The target is a DUF4157 domain-containing protein from Micrococcaceae.

Target sequence: MTPGEQLRQIANAVNGSTLLGLLLAGAARTSVSAGPAGLLVACDYRWRLPVARAFTVGNVVLFRAGRAEALADRVLLGHEARHCTQYAWCLGVPFLPLYFVAAAWSLWRTGNPGTGNVFERHAGLRAGGYPEPGIRPSDPDPRPEDPFAPDHYEV

Starting minibinder sequence: DLFERLFEIYLFLYRYVDEAINQLEREVDERGGSEEEYEFVRALRRAADTAFARYARALFEFYERERRQ

The predicted pose of the binder on its target:
Amino acid sequence: MTPGEQLRQIANAVNGSTLLGLLLAGAARTSVSAGPAGLLVACDYRWRLPVARAFTVGNVVLFRAGRAEALADRVLLGHEARHCTQYAWCLGVPFLPLYFVAAAWSLWRTGNPGTGNVFERHAGLRAGGYPEPGIRPSDPDPRPEDPFAPDHYEV
Amino acid sequence: DLFERLFEIYLFLYRYVDEAINQLEREVDERGGSEEEYEFVRALRRAADTAFARYARALFEFYERERRQ
Repeated sequence: MTPGEQLRQIANAVNGSTLLGLLLAGAARTSVSAGPAGLLVACDYRWRLPVARAFTVGNVVLFRAGRAEALADRVLLGHEARHCTQYAWCLGVPFLPLYFVAAAWSLWRTGNPGTGNVFERHAGLRAGGYPEPGIRPSDPDPRPEDPFAPDHYEV
Repeated sequence: DLFERLFEIYLFLYRYVDEAINQLEREVDERGGSEEEYEFVRALRRAADTAFARYARALFEFYERERRQ
């Protein structure tokens, strides 16, 4: 684990976002365990909202899938890890209103709440399952094979 | 018991953060770290201690509220 990952972990604990994530994970009765890069992975998320395969609160990444499936989807996990970094940049909970403003603006401009959303574009649109402008579904996927591999790793 | 579950979450988060700070300090030691680097680690510990004091107070206040009900 890199110093940047340690700092992110500490920052999101201090700003309260990881506590909020753990409270949500506990309320939703998910199974929480350690993930790569200082992430916490909460699996078997069964509530109806948010309508997503995975989402992030602080350093907690919540998956609808089980642990094995969640950890196998390295590209999605990397996308959610970038949201963890965004929580640290935005000092925790203030990230959420900024994200939703960006999502609303994207929805207004493109018809999709992710495609024009600067936070989703930073996290990787195709890695998060969002359409990229100018990319057809049949186009080759340029995503890295494993975003946690030593030569592709980012905080 | 809800209080017990919240207390378990508090302890888990405390250990999770304590381990991160200890690991960072070990990496500073391995590099032959400067006094500035050690002061930064101490500042992180102080920030964490402050945050966990706030969390403990919130947990205690929740316990008192539940006890009255």

Every structure and binding outcome here is computed, not measured.

Step 1 makes the mutation L13E in the binder's first helix. Judged against the reference (the best design so far, here the starting one), the variant's predicted hold on the target is far looser. Binder L13 lies against target T18, L19 and L22, whereas the glutamate variant cannot be placed on the target with confidence. The likely cost is burying a charge in a largely nonpolar patch.

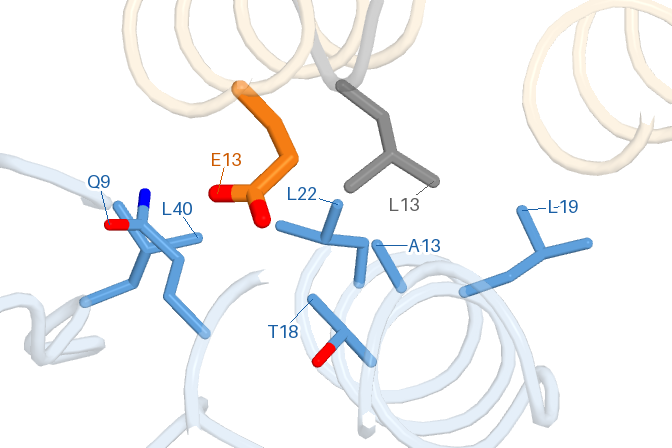
L13E near target T18, L19 and L22, with the old side chain gray, the new one orange and target residues blue. In every panel, a dashed line is a polar contact in that particular model; the text follows the consensus of the predictions, so the two can differ.

Step 2 pairs Y16F with A51K, and the predicted effect on binding is strongly unfavorable. Binder Y16, on helix 1, rests on target Q9 and L40 and hydrogen-bonds to target N59 and the G38 backbone. Binder A51, on helix 2, touches target V14. No reliable pose remains. Phenylalanine lacks the hydrogen-bonding hydroxyl, and lysine brings bulk and charge to a nonpolar contact, so either could be responsible.

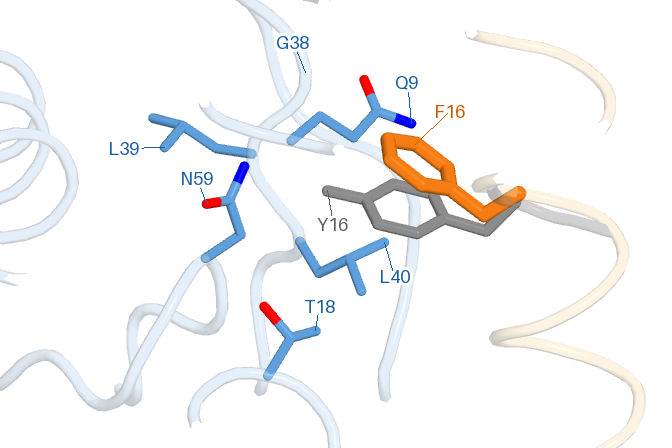
Y16F, overlaid on the earlier pose, with target Q9, G38, L40 and N59.

Step 3 tries F12Y and Y16T. Versus the reference, the pair is predicted to bind far worse. Binder F12 covers target L22 and L40, one turn from binder Y16, and the variant's placement is uncertain. Tyrosine adds a polar group near those leucines, while threonine is probably too short to reach target G38 and N59. Their effects cannot be separated.

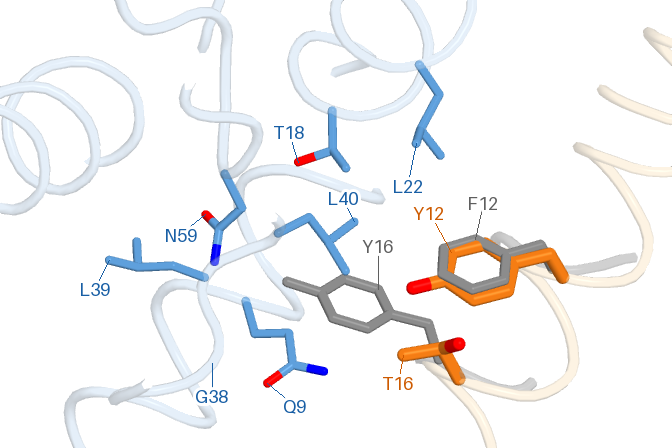
F12Y and Y16T, overlaid on the earlier pose, with target L22, G38, L40 and N59.

In step 4, the binder bearing I9V and Q23H is expected to stick to the target far worse than the reference. Toward opposite ends of the helix 1 interface, binder I9 meets target L22 and binder Q23 meets target Q6. The variant has no dependable pose. Valine may fall short of the leucine, or the histidine ring may fit poorly where a flexible amide sits.

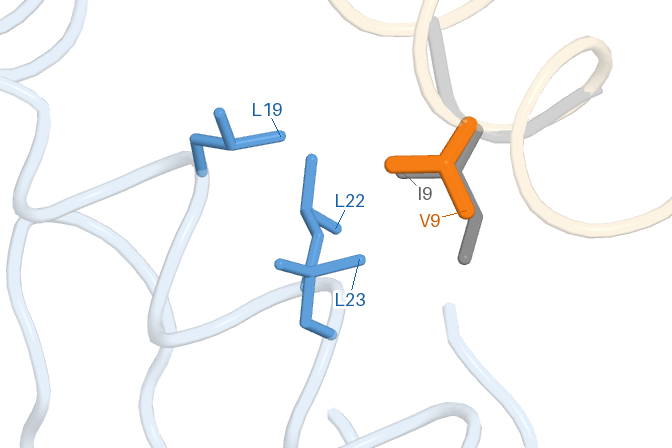
I9V beside target L19, L22 and L23.

For step 5, V17Y with A20H, the computed binding verdict is much worsened. In the reference, these small helix 1 residues sit close to the target, V17 against its A13 and A20 against its Q9 and I10. The variant does not dock convincingly. Rings at these positions plausibly hold the helices apart, though neither mutation is tested alone.

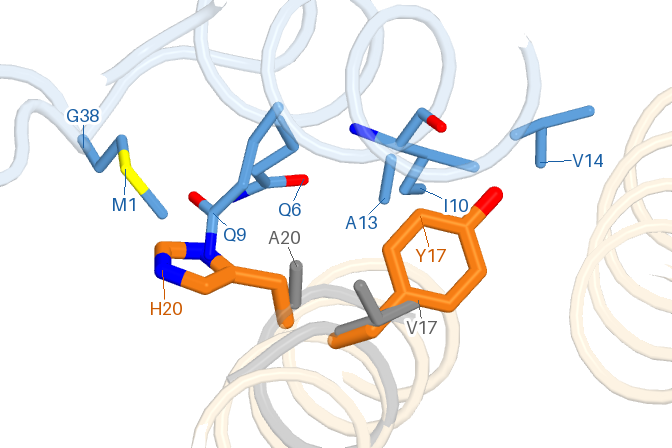
V17Y and A20H, overlaid on the earlier pose, with target Q9, I10 and A13.

Step 6 combines A20K and F40Y, with greatly weakened binding as the predicted consequence. Binder A20 tucks against target Q9 and I10, and binder F40, on helix 2, leans on target L7. Without a trustworthy pose, the new contacts are unknown. Lysine may crowd the alanine's site, and the added hydroxyl may be unwelcome near a leucine.

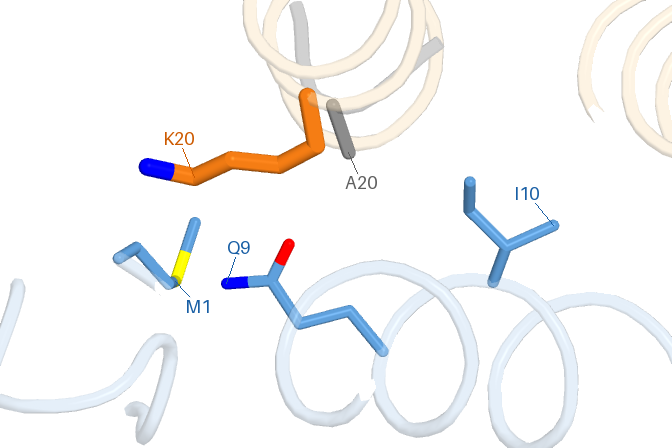
A20K beside target M1, Q9 and I10.

Step 7 introduces R5I and Q23A. Judged against the reference, the modelled hold is far looser. Binder R5, early in helix 1, sits near the like charge of target R29, so replacing it might seem helpful, yet the variant has no well-defined placement. The arginine may contribute something its starting contacts do not show, or trimming binder Q23 may cost useful packing against target Q6.

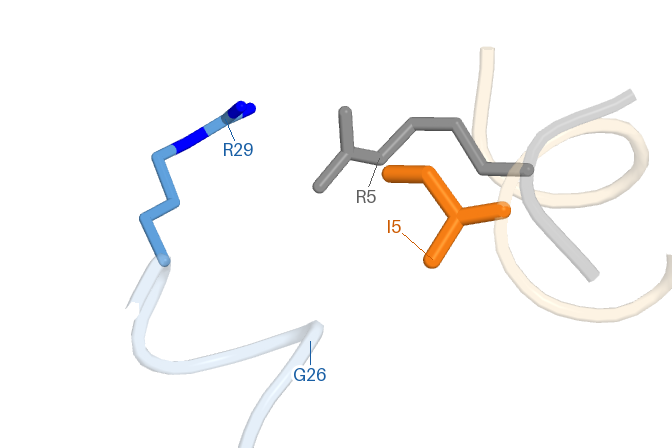
R5I, overlaid on the earlier pose, with target G26 and R29.

Step 8, Y16M alone, is computed to be strongly unfavorable. Methionine is nonpolar and could in principle lie against target L40, but it cannot reproduce the tyrosine's hydrogen bonds to target G38 and N59. No credible complex emerges. This single mutation suggests that position 16 needs more than a flexible hydrophobic chain.

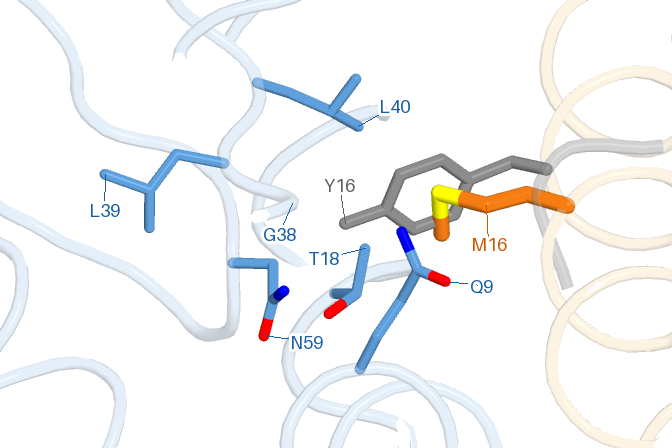
Y16M among target Q9, G38, L40 and N59.

Step 9 makes L24T and Y55L. Versus the reference, the variant is predicted to bind worse. Binder L24, on helix 1, contacts target P3 and Q6. Binder Y55, on helix 2, lies on target L19 and hydrogen-bonds to the target A13 backbone. The new pose is uncertain, but threonine offers less nonpolar surface and leucine cannot make that hydrogen bond, so both may contribute.

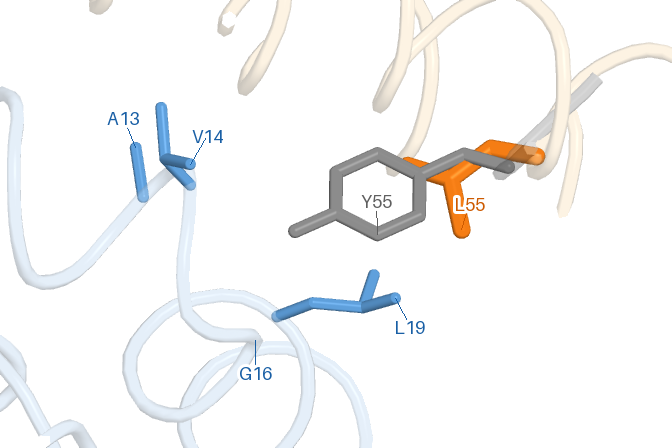
Y55L near target A13, V14 and L19.

In step 10, the binder bearing V17Y and L24M is modelled as sticking far worse than the reference. The original side chains meet target A13 and target P3 and Q6, respectively, and their replacements cannot be located reliably. V17Y is shared with step 5, which makes crowding at position 17 a reasonable suspicion without clearing the methionine.

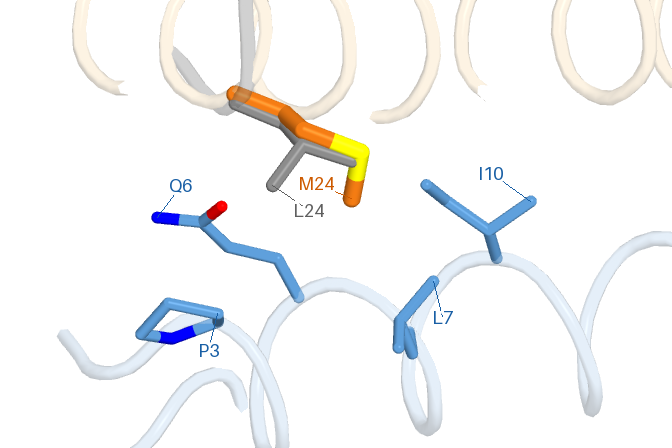
L24M, overlaid on the earlier pose, with target P3, Q6, L7 and I10.

For step 11, F12L with Y55W, the verdict on predicted binding is sharply worsened. Leucine removes the ring that spans target L22 and L40, and tryptophan puts a larger ring with no hydroxyl where tyrosine bonds to the target A13 backbone. The variant finds no clear pose, suggesting that hydrophobic character alone is insufficient at one or both sites.

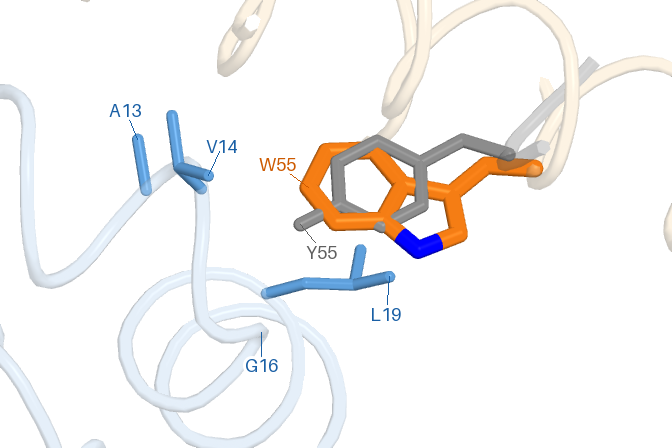
Y55W near target A13, V14 and L19.

Step 12 brings F12I and E27S, and the expected consequence is weakened binding. Binder F12 again gives up its flat ring against target L22 and L40, while binder E27, late in helix 1, is a hydrogen-bond partner of target Q6. The complex is too uncertain to interpret. Branched isoleucine may fit the leucines poorly, or serine may not reach the glutamine.

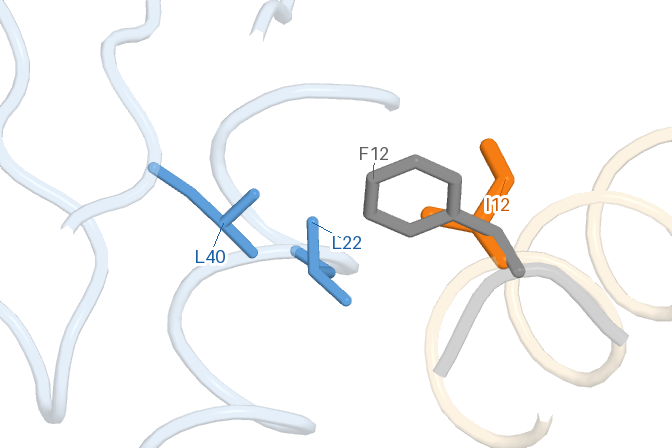
F12I beside target L22 and L40.

Step 13 makes Y16A. Judged against the reference, the predicted hold is far looser. Alanine removes both the ring lying on target Q9 and L40 and the hydroxyl that reaches target G38 and N59, and no secure pose survives. Together with Y16M, this points to the tyrosine as an anchor. The starting design is still the reference.

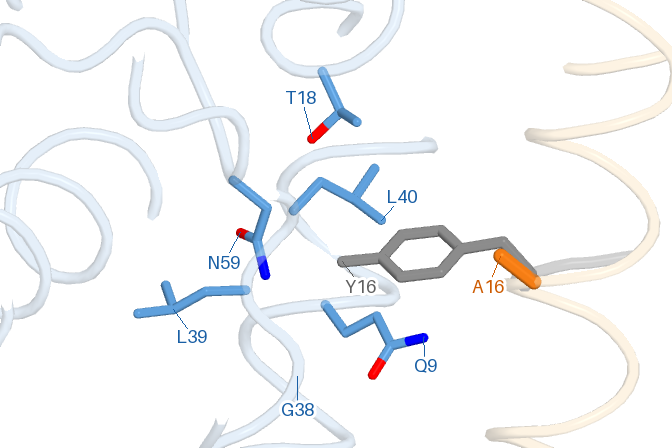
Y16A, overlaid on the earlier pose, with target Q9, G38, L40 and N59.

Step 14, I21V in helix 1, is computed to be strongly favorable. Isoleucine and valine both sit against target I10, so the contacts do not explain the gain. Removing one carbon while keeping a branched, nonpolar side chain may let the helices settle together more comfortably. I21V is carried forward in the new reference.

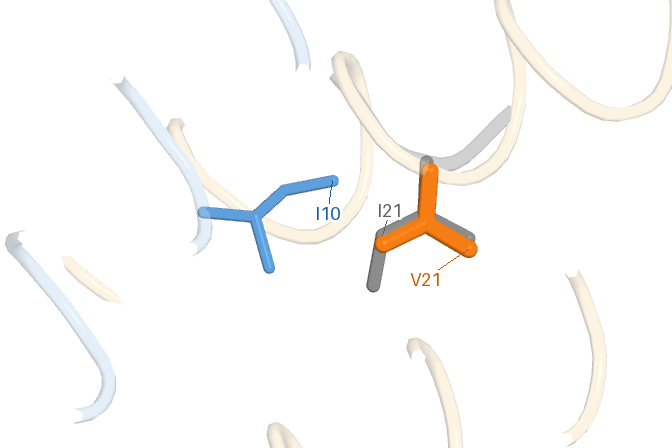
I21V beside target I10.

Step 15 tries Y55R. Versus the updated reference, it is predicted to bind far worse. Binder Y55 supplies a ring against target L19 and a hydrogen bond to the target A13 backbone, and the arginine variant cannot be confidently positioned. Arginine can also donate hydrogen bonds, but in this background its flexibility or charge may make it a poor substitute. Tyrosine stays.

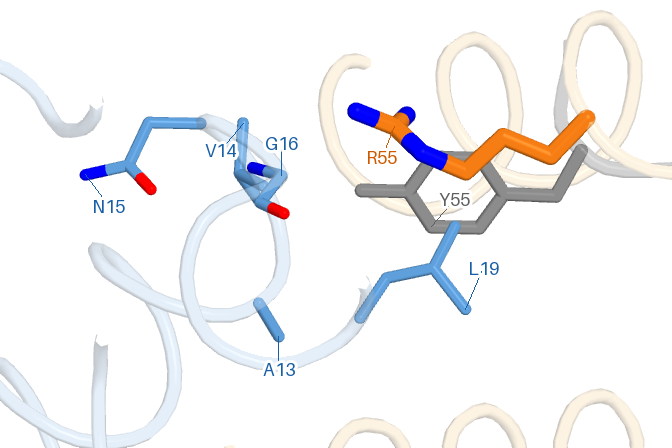
Y55R near target A13, V14, N15 and L19.

In step 16, the binder bearing F40L and L44V is expected to stick better than the reference. Both original helix 2 residues lean on target L7. Afterward, binder L40 has no persistent target contact, binder V44 meets target I10, and binder V17 also gains contact with I10. Smaller side chains may allow a closer fit around that isoleucine, though neither mutation can be credited alone. Both are carried forward.

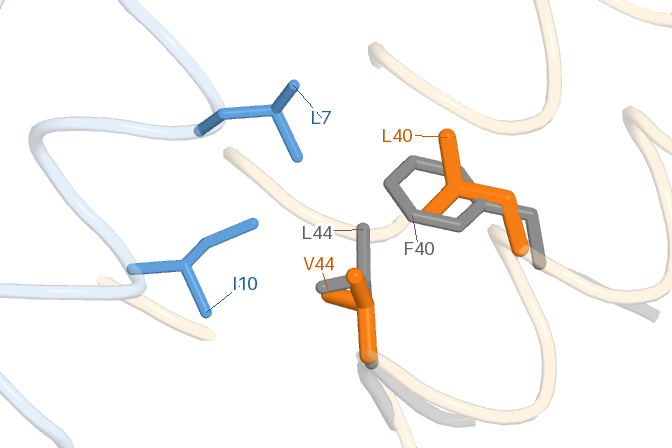
F40L and L44V beside target L7 and I10.

For step 17, Q23N with E27N, the computed binding verdict is improved. Binder Q23 only grazes target M1 and Q6, whereas N23 settles against Q6. Binder N27 keeps the glutamate's contact with target P3 and its hydrogen bond to Q6. Shorter, neutral amides may suit this polar edge, although the pair is not tested separately. The gain comes despite binder Y16 losing a backbone hydrogen bond to target Q9 and binder V17 leaving target I10. Both mutations join the reference.

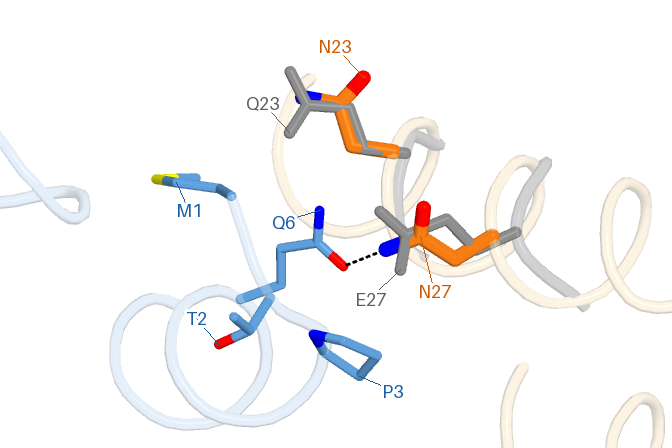
Q23N and E27N near target M1, P3 and Q6.

Step 18 combines Y55R and Y63R, and the predicted consequence is weakened binding. Binder R55 keeps the contact with target L19 and hydrogen-bonds to the backbone of target V14 as well as A13. Binder position 63, farther along helix 2, makes no lasting target contact before or after, while binder N23 loses its packing against target Q6. That loss or an indirect effect of the added charges may outweigh the new bond. Neither mutation is kept.

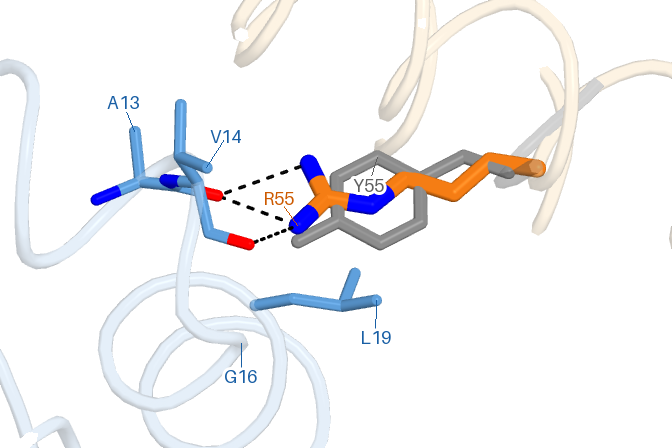
Y55R with target A13, V14, G16 and L19.

Step 19 pairs V44A with Y55R. Judged against the reference, the modelled hold is about the same, neither clearly firmer nor looser. Binder A44 still touches target I10, and R55 again lies on target L19 and bonds to the A13 and V14 backbone. Binder L13 and V17 gain contact with target A13, and binder L40 with target L7. Given steps 15 and 18, this extra packing may offset a cost of the arginine, but V44A is not tested alone. The reference is unchanged.

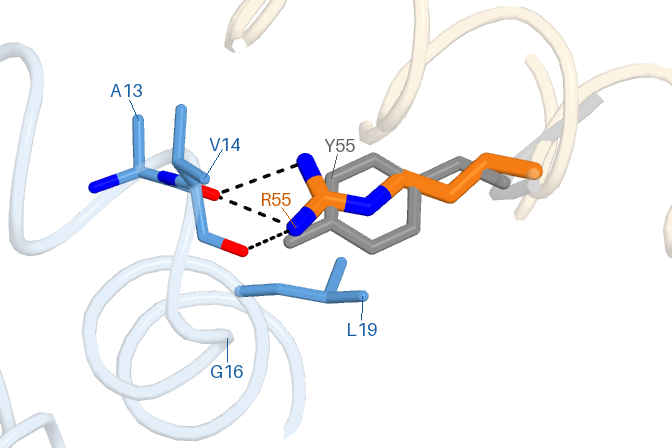
Y55R beside target A13, V14 and L19.

The best design overall comes from step 17. It carries I21V, Q23N, E27N, F40L and L44V, has a confidently modelled interface, and is predicted to bind far better than the start.

Final sequence: DLFERLFEIYLFLYRYVDEAVNNLERNVDERGGSEEEYELVRAVRRAADTAFARYARALFEFYERERRQ

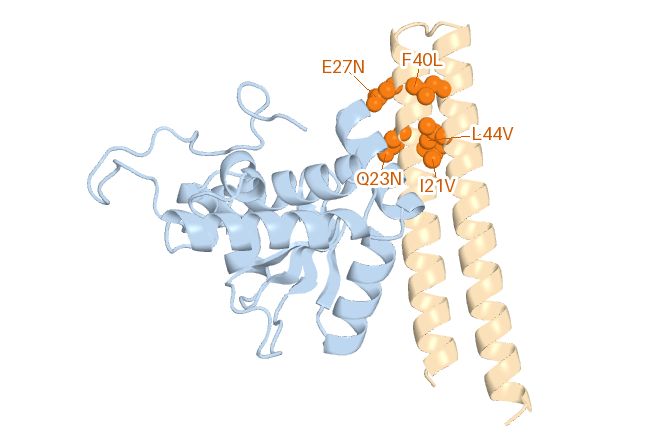
The final complex, with the target pale blue, the binder pale orange and side chains that differ from the start as orange spheres.

The predictions favor a binder whose first helix lays a nonpolar face on the target's leucines: I9 on target L22 and L23, F12 on target L22 and L40, and L13 on target T18, L19 and L22. They favor tyrosine at binder position 16, with its ring against target Q9 and L40 and its hydrogen bonds to target G38 and N59. Tyrosine is also the safest choice at binder position 55, where it engages target A13 and L19; arginine breaks even only alongside V44A.

Around target I10 and V14, the models prefer compact, nonpolar binder residues: A20, V21, V44 and A51, with valine at 21 the only gain isolated to one mutation. Binder position 40 does not need a ring when paired with V44. Near target P3 and Q6, they favor binder L24 flanked by the short amides N23 and N27. Binder R5 hydrogen-bonds to the target G26 backbone in the final model, so its nearness to target R29 is not sufficient reason to remove it.

For predicted binding, the clearest things to avoid are a negative charge at binder position 13 and replacing Y16. Bulky side chains at binder positions 17, 20 and 51, and substitutes for F12, also look unfavorable, though that evidence comes only from paired mutations without reliable poses.